# Mutations in a minibinder against a DUF4268 domain-containing protein

The target was a DUF4268 domain-containing protein from Flavobacteriales.

Target sequence: MFSKDEKKQFNSDFWNSFGLYMKKYNNRYGRLRWVNYRSNVKDIFFRLSMTPKEAIFSIEIQHNDDDIRELFYEQFLQLKTVLESSIGNDVVWEQVSFNQYDSPVSKISVHISDVSIYNKDDWKKTFQFYEKRMVGLHEFWEEFKEVFKQLED

Starting binder sequence: GLSRKEKAIAQLEKAVEEEAIPNPELAQILLDLVKASKPGDSLKDILSKAVEAVKDNEELKDYLNEDGEDDDEDIEDGLKNFASQFPGFTRLYQ

The predicted pose of the binder on its target:
């Protein structure tokens, strides 16, 4: 069992290490904030989460208005084939869901089980999982973000 | 039901306690600022205080900013993106 301070150190080390791991893409994509990736579209967020039991990549659509949230979710659905070709298989599509803070969202996610942030042997596999999703997401978003930006108006 | 301020506080407290996200100490900073905020404070007011709170922390600045840059506008944009995972926070300061 790890102390509170040890858990904080695992968290800091994990995310700093993932950031360093992704620097190999600097020549191809420039310096991107892979861990704090900004969509630049209101209420659309790309999240990485690492827990003692799983790693998750998610697209969260967080508009307070249910009809607006559905509109953006439907736009992702129209691009489903391209999105899944970009971020991989086994994508979970949830028009109505709740994020880990019990707020209603629409969510598009991929996860792997049986990895722990407290087990450093799991970190490389998890970095590779995030890498595939974030690189694919970046290419998808660079091609399609303007479609979503126009829905804001 | 909870007020907007109470909902923001609950979401931030959960992030601080669970530590499932990058840099939960940023959630603590936002939590402290929300607790101290007054009615009528803007998102800009809160984010400006958060920028001041992180300015001497190189690890947090590296997370929030691009590769060691000390541009306050980039740090503020990074904090805004980090805070966006807490819809209660963003709705409180619309």
């Amino acid at each position: 069992m790890f102390s509170k301070d040890e858990k904080k150190q695992f968290n800091s080390d994990f995310w700093n290490s993932f950031g360093l791991y992704m620097k190999k893409y600097n020549n191809r994509y420039g310096r991107l904030r892979w861990v704090n990736y900004r969509s630049n579209v209101k209420d659309i967020f790309f999240r990485l989460s690492m827990t003692p039991k799983e790693a998750i990549f998610s697209i969260e659509i967080q508009h307070n208005d249910d009809d607006i949230r559905e509109l953006f979710y439907e736009q992702f659905l129209q691009l489903k084939t391209v999105l899944e070709s970009s971020i991989g298989n086994d994508v979970v599509w949830e028009q109505v869901s709740f994020n880990q803070y019990d707020s209603p969202v629409s969510k598009i996610s991929v996860h792997i089980s049986d990895v722990s942030i407290y087990n450093k042997d799991d970190w490389k596999k998890t970095f590779q999982f995030y890498e595939k999703r974030m690189v694919g997401l970046h290419e998808f978003w660079e091609e399609f973000k303007e479609v979503f930006k126009q829905l804001e108006d | 039901g909870l007020s907007r301020k109470e909902k923001a506080i609950a979401q931030l407290e959960k992030a601080v306690e669970e530590e499932a996200i990058p840099n939960p100490e940023l959630a603590q900073i936002l939590l402290d600022l929300v607790k101290a905020s007054k009615p009528g404070d803007s998102l800009k007011d809160i984010l400006s205080k958060a920028v001041e709170a992180v300015k001497d922390n190189e690890e947090l600045k590296d997370y929030l900013n691009e590769d060691g840059e000390d541009d306050d506008e980039d740090i503020e944009d990074g904090l805004k993106n980090f805070a966006s995972q807490f819809p209660g926070f963003t709705r409180l300061y619309q």

All structures were generated by modelling, and the effects on binding were predicted from those structures rather than measured.

## F82Y

F82Y, in binder helix 5, was predicted to be tolerated. The phenylalanine only grazed target N36 and R47, and the tyrosine did the same, its added hydroxyl finding no partner on the target. Binder D74 gained a salt bridge and a backbone hydrogen bond to target R38, but the starting design remained the parent sequence.

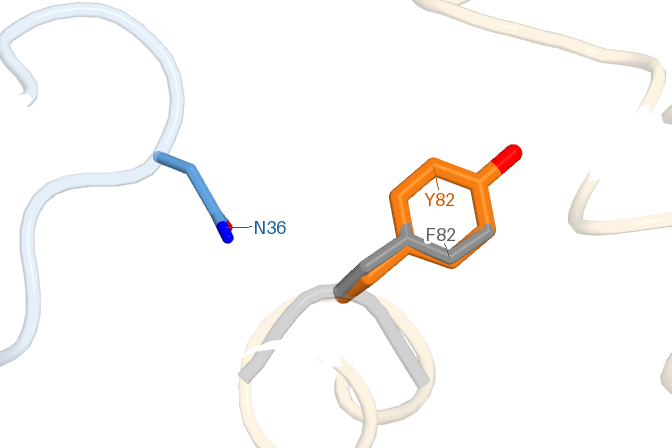
F82Y near target N36, with the old side chain in gray, the new one in orange and target residues in blue. These views use one predicted model apiece and draw its polar contacts as dashes; the text goes by what most predictions agree on, which may be fewer bonds.

## R91G

The modelled interaction was essentially unchanged by R91G in helix 6. The arginine had hydrogen-bonded to and rested against target N64, whereas glycine made no lasting contact. Gains elsewhere, including a salt bridge from binder D62 to target R33, may have offset the loss. The mutation was not kept.

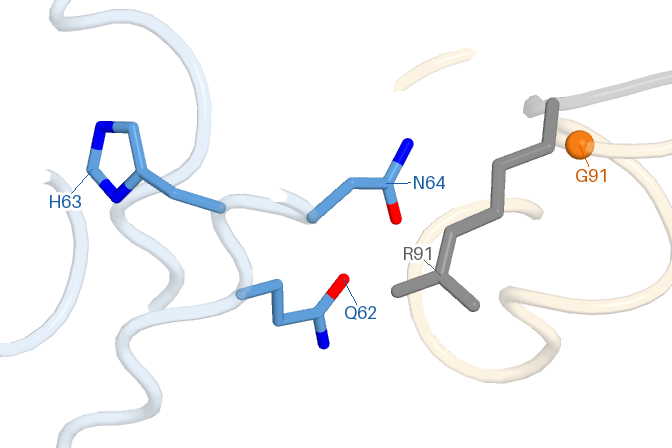
R91G with target Q62, H63 and N64.

## E66D and D77I

Together, E66D and D77I were predicted to be tolerated. Loop residue E66 had lain against target R31 and R33, which the shorter aspartate scarcely reached. In helix 5, isoleucine replaced the salt bridge from D77 to target R38 with nonpolar contact. Binder D74 took up a salt bridge to R38, suggesting that another acid could serve this arginine. The parent sequence stayed the same.

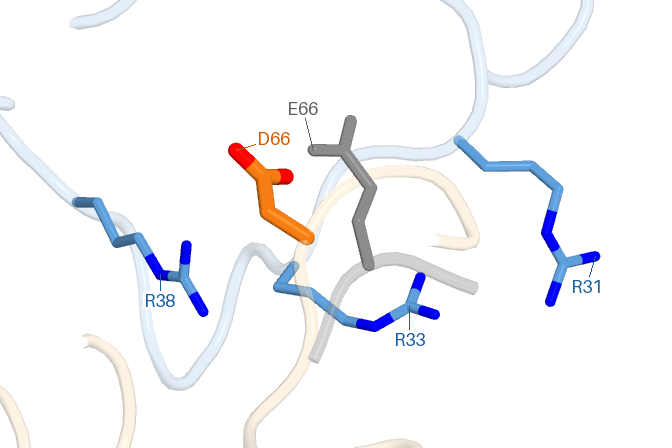
E66D with target R31, R33 and R38, the old binder overlaid on the new pose.

## Y63F and N65A

With Y63F in helix 4 and N65A in the following loop, the modelled interaction became stronger. Phenylalanine sat against target V35 and N36 as tyrosine had, and alanine preserved the backbone hydrogen bond to target R33, so neither contact needed the polar group that was removed.

Nearby, binder D62 gained a salt bridge to R33, while the L64 backbone and E66 engaged target R38, which lost its salt bridge to binder D77. The segment may have settled more closely against these arginines, although neither mutation could be credited alone. Both entered the parent sequence.

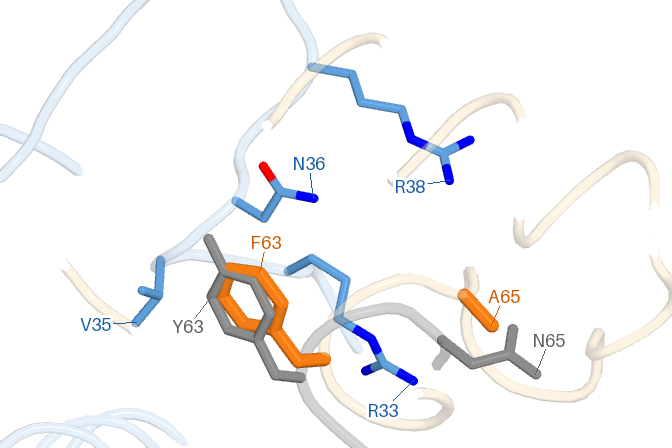
Y63F and N65A with target R33, V35, N36 and R38.

## I21E and L64F

The pairing of I21E in a loop with L64F in helix 4 was predicted to be severely damaging. In the parent sequence, the backbones of I21 and L64 hydrogen-bonded to target N11 and R38, respectively. The variant could not be placed reliably on the target, so its contacts offered no explanation. A new charge or a bulkier ring might have disturbed the binder's own packing. Both mutations were discarded.

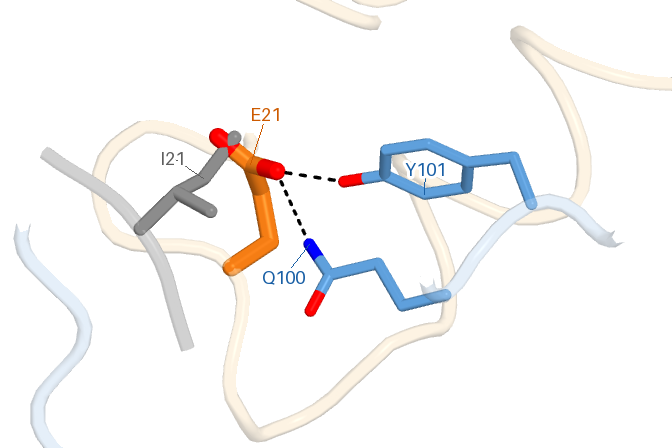
I21E with target Q100 and Y101.

## S84G

S84G, in helix 5, was predicted to be advantageous. Serine had touched target F45 and hydrogen-bonded to target R47, yet glycine kept only the backbone hydrogen bond to target Q62. In the next helix, binder P87 gained contact with target V105, and R91 bonded to the backbone of target H63. Removing the side chain probably let this region fit closer to the target's strands. G84 joined the parent sequence.

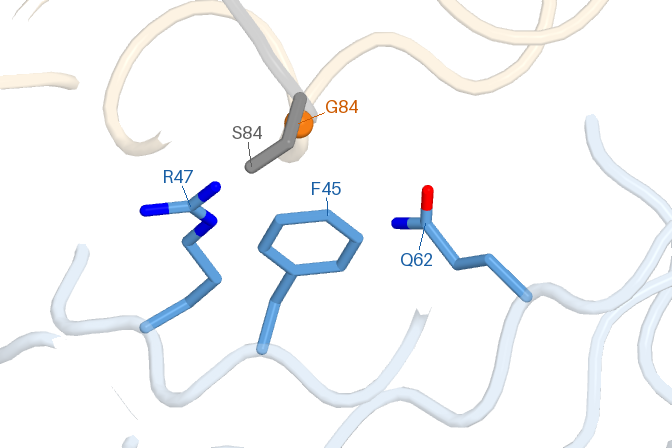
S84G with target F45, R47 and Q62.

## D74V and D77S

Combining D74V and D77S in helix 5 left the modelled interaction about as strong as before. Valine gave up the salt bridge to target R38 but retained the backbone hydrogen bond. Serine hydrogen-bonded to the same arginine, which D77 had only brushed, and may have compensated. Neither mutation was carried forward.

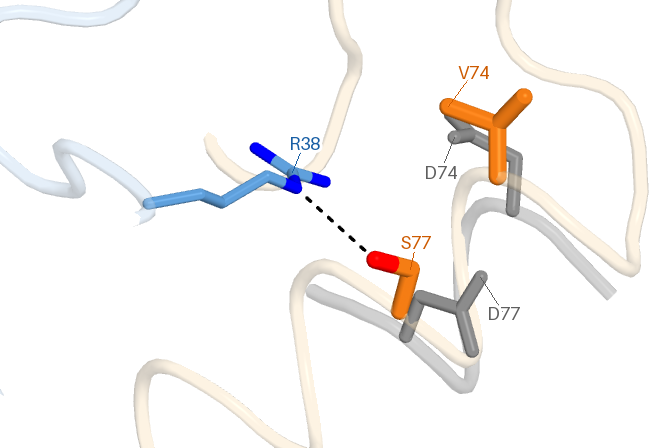
D74V and D77S with target R38.

## K14M and A65S

K14M and A65S were predicted to be tolerated as a pair. In helix 1, methionine lay against the ring of target Y101, where lysine had no persistent contact in the parent sequence. Serine kept the loop's backbone hydrogen bond to target R33. The added nonpolar contact brought no evident net gain, and the variant was set aside.

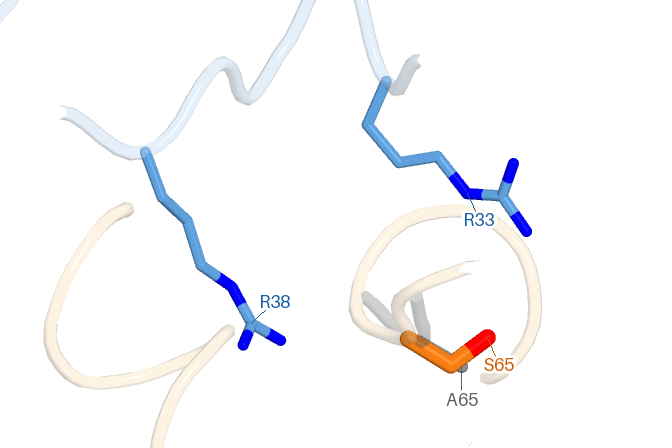
A65S with target R33 and R38.

## A20S and D67E

Little changed in the modelled interaction with the loop mutations A20S and D67E. Serine maintained alanine's backbone-to-backbone hydrogen bond with target M50, a bond that involves no side-chain atoms. The longer glutamate still lay against target R31 and added a hydrogen bond to its backbone. The parent sequence was retained.

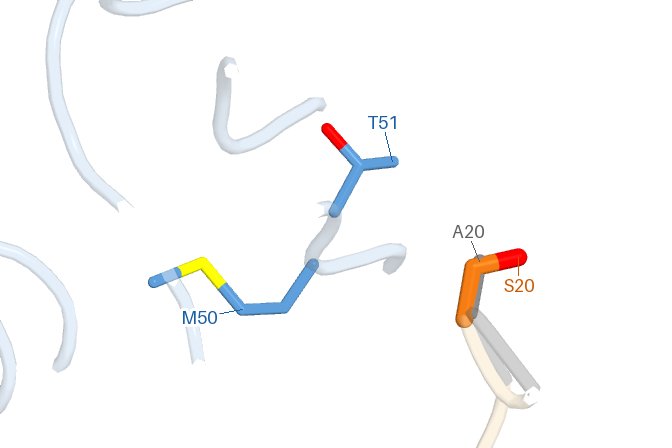
A20S with target M50 and T51.

## D62E and A65Q

The variant carrying D62E and A65Q was predicted to be tolerated. In helix 4, glutamate preserved the salt bridge to target R31, and both positions kept their backbone hydrogen bonds to target R33. Either acid therefore appeared able to reach the long, flexible R31 side chain. The mutations were not adopted.

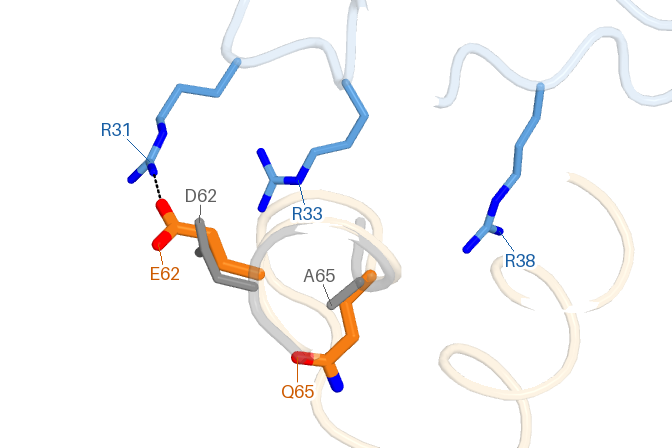
D62E and A65Q with target R31, R33 and R38.

## D74Q and Q94N

The modelled interaction weakened with D74Q and the C-terminal mutation Q94N. Glutamine at 74 lost both the salt bridge and the backbone hydrogen bond to target R38, and binder L64 also released that residue. N94 lost only glancing contacts with target D43 and N64.

The looser hold on R38 was the likelier cause. Loss of charge alone seemed insufficient, since the tolerated D74V variant also lacked it but kept the backbone bond and had S77 as a further partner. Neither mutation was kept.

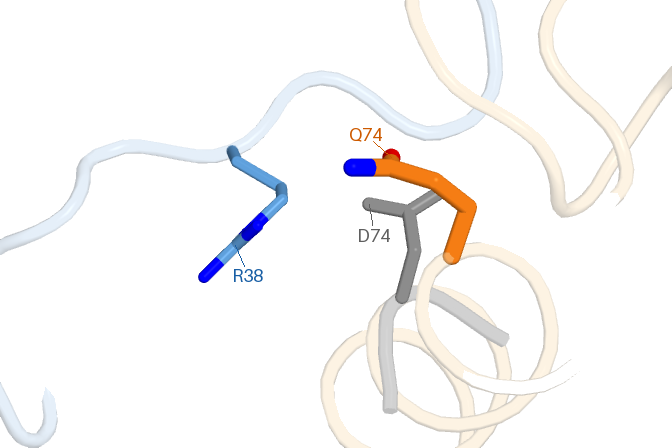
D74Q with target R38.

## A20N and Q85R

A20N and Q85R were jointly predicted to be advantageous. Asparagine lost the loop's backbone hydrogen bond to target M50 and only skimmed target N11, W15, M50 and P52. In helix 5, arginine lay against target R47 as glutamine had and also hydrogen-bonded to the backbone of target L48, while binder R91 gained contact with target P104.

Arginines can stack despite their like charges, and the new bond may have outweighed the repulsion from R47. The two mutations were not tested separately, and both passed into the parent sequence.

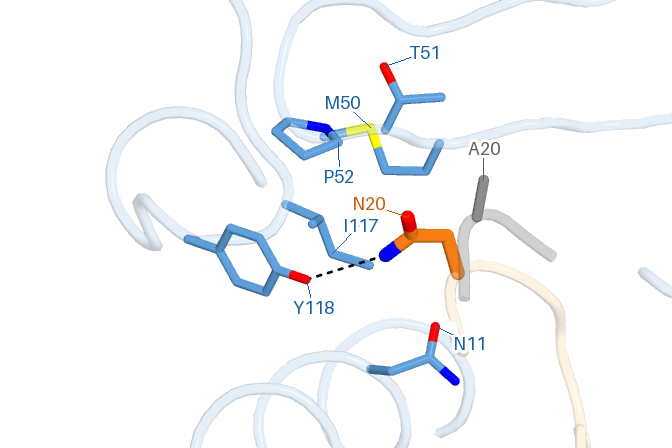
A20N with target N11, M50, T51, P52, I117 and Y118.

## K14G and A65L

K14G with A65L made the modelled interaction weaker. Lysine had made only slight contact with target Q100, glycine made none that lasted, and leucine retained the backbone hydrogen bond to target R33. Elsewhere, the binder lost the L64 backbone bond and D74 salt bridge to target R38 and the R91 bond to target H63, although other salt bridges formed. Glycine may have destabilized helix 1, or the branched leucine may have shifted its loop. The variant was dropped.

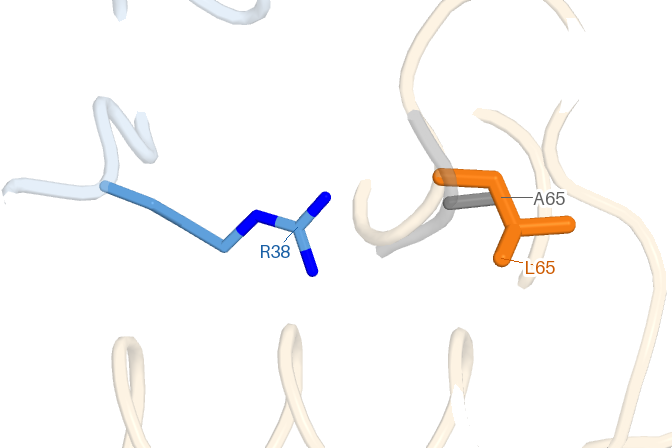
A65L with target R38.

## K7Q and P87I

K7Q in helix 1 and P87I in helix 6 were predicted to be tolerated. Glutamine stayed against target Y101 but lost lysine's hydrogen bond to its backbone. Isoleucine covered target Q62 and V105, as proline had, and extended to target S103, suggesting that this patch accepted either nonpolar shape. The parent sequence was unchanged.

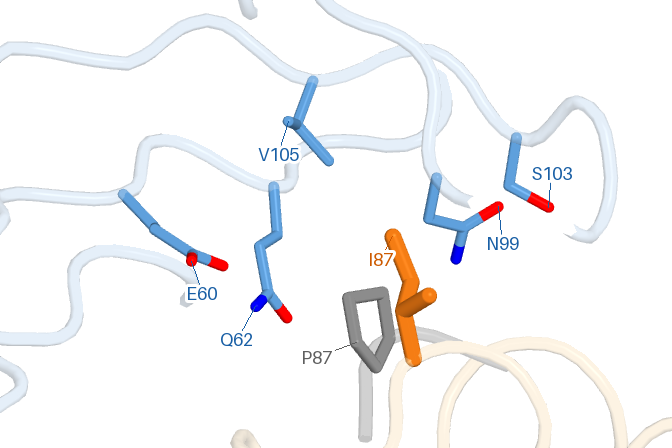
P87I with target E60, Q62, N99, S103 and V105.

## E17Y and E66H

The modelled interaction held steady with E17Y and E66H. In helix 1, glutamate had scarcely met target K4, and tyrosine found no stable partner. Histidine remained against target R38 without the salt bridge made by E66, which appeared dispensable while binder D74 was present. Neither mutation was retained.

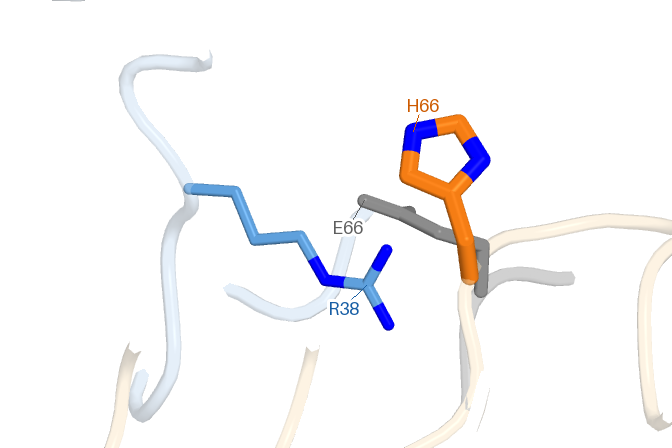
E66H with target R38.

## R85K and R91H

The combination of R85K and R91H was predicted to be damaging. Lysine kept the positive charge but lost the hydrogen bond to target L48 and only brushed R47 and Q62. R91 had bonded to the backbones of target Q62, H63 and P104 and rested against N64 and P104, whereas histidine merely grazed N64.

Arginine's reach and its hydrogen-bonding guanidinium group probably suited these sites. The loss could not be assigned to either mutation, particularly as R91G had been tolerated earlier, when R91 was less engaged. Both arginines stayed in the parent sequence.

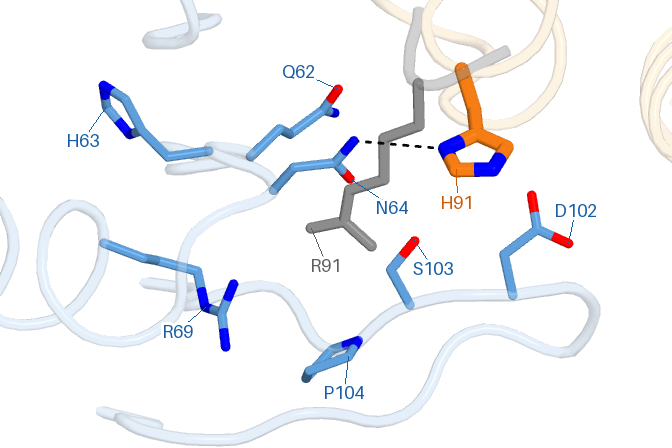
R91H with target Q62, H63, N64, R69, D102, S103 and P104.

## F86H

F86H, in the loop between helices 5 and 6, weakened the modelled interaction. Neither side chain made sustained contact with the target, so direct contacts did not explain the result. Binder R91 lost contact with target P104, and the more polar ring may have supported this part of the binder less well. F86 was kept.

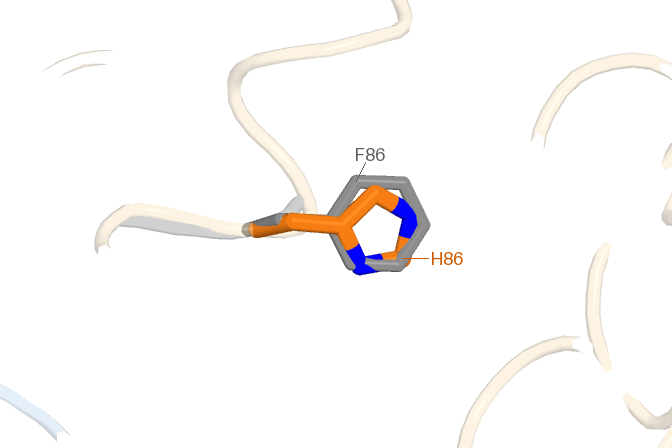
F86H, with no target residue near enough to be drawn.

## Final design and target preferences

The best design carried A20N, Y63F, N65A, S84G and Q85R. Its modelled interaction was much stronger than that of the starting design, and its interface was predicted with confidence.

Final binder sequence: GLSRKEKAIAQLEKAVEEENIPNPELAQILLDLVKASKPGDSLKDILSKAVEAVKDNEELKDFLAEDGEDDDEDIEDGLKNFAGRFPGFTRLYQ

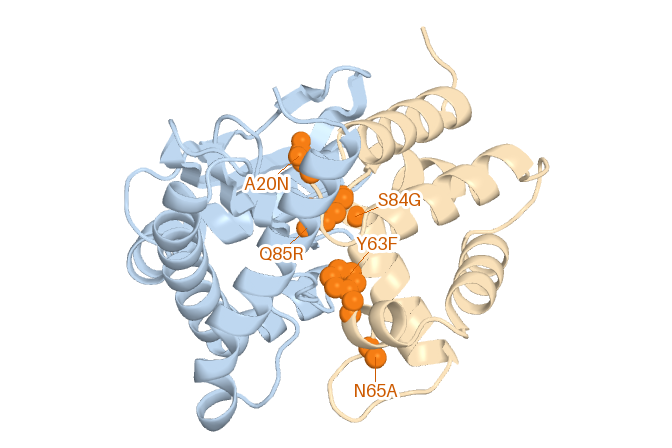
The final complex, with the target in pale blue, the binder in pale orange and side chains that differ from the start as orange spheres.

The predictions favored a binder that met the target's R31–R38 loop with acids and backbone hydrogen bonds. Binder position 62 accepted either acid, D74 and E66 paired with target R38, and F63 covered target V35 and N36. Position 65 bonded through its backbone and accepted alanine, serine or glutamine. Binder G78 and N81 at target N36, and P22 at target W15 and V35, also carried the interface but were never varied.

Along the target's strands, the predictions favored glycine at binder position 84, arginines at 85 and 91 reaching the target backbone, and proline or isoleucine at 87. Binder L2, K7 and A10 packed against target Y101, while the backbones of E19 and I21 held target N11.

The changes to avoid, according to the predictions, were those that loosened the hold on target R38, replaced both arginines, or put histidine in place of binder F86. K14G with A65L was also disfavored, and I21E with L64F most of all.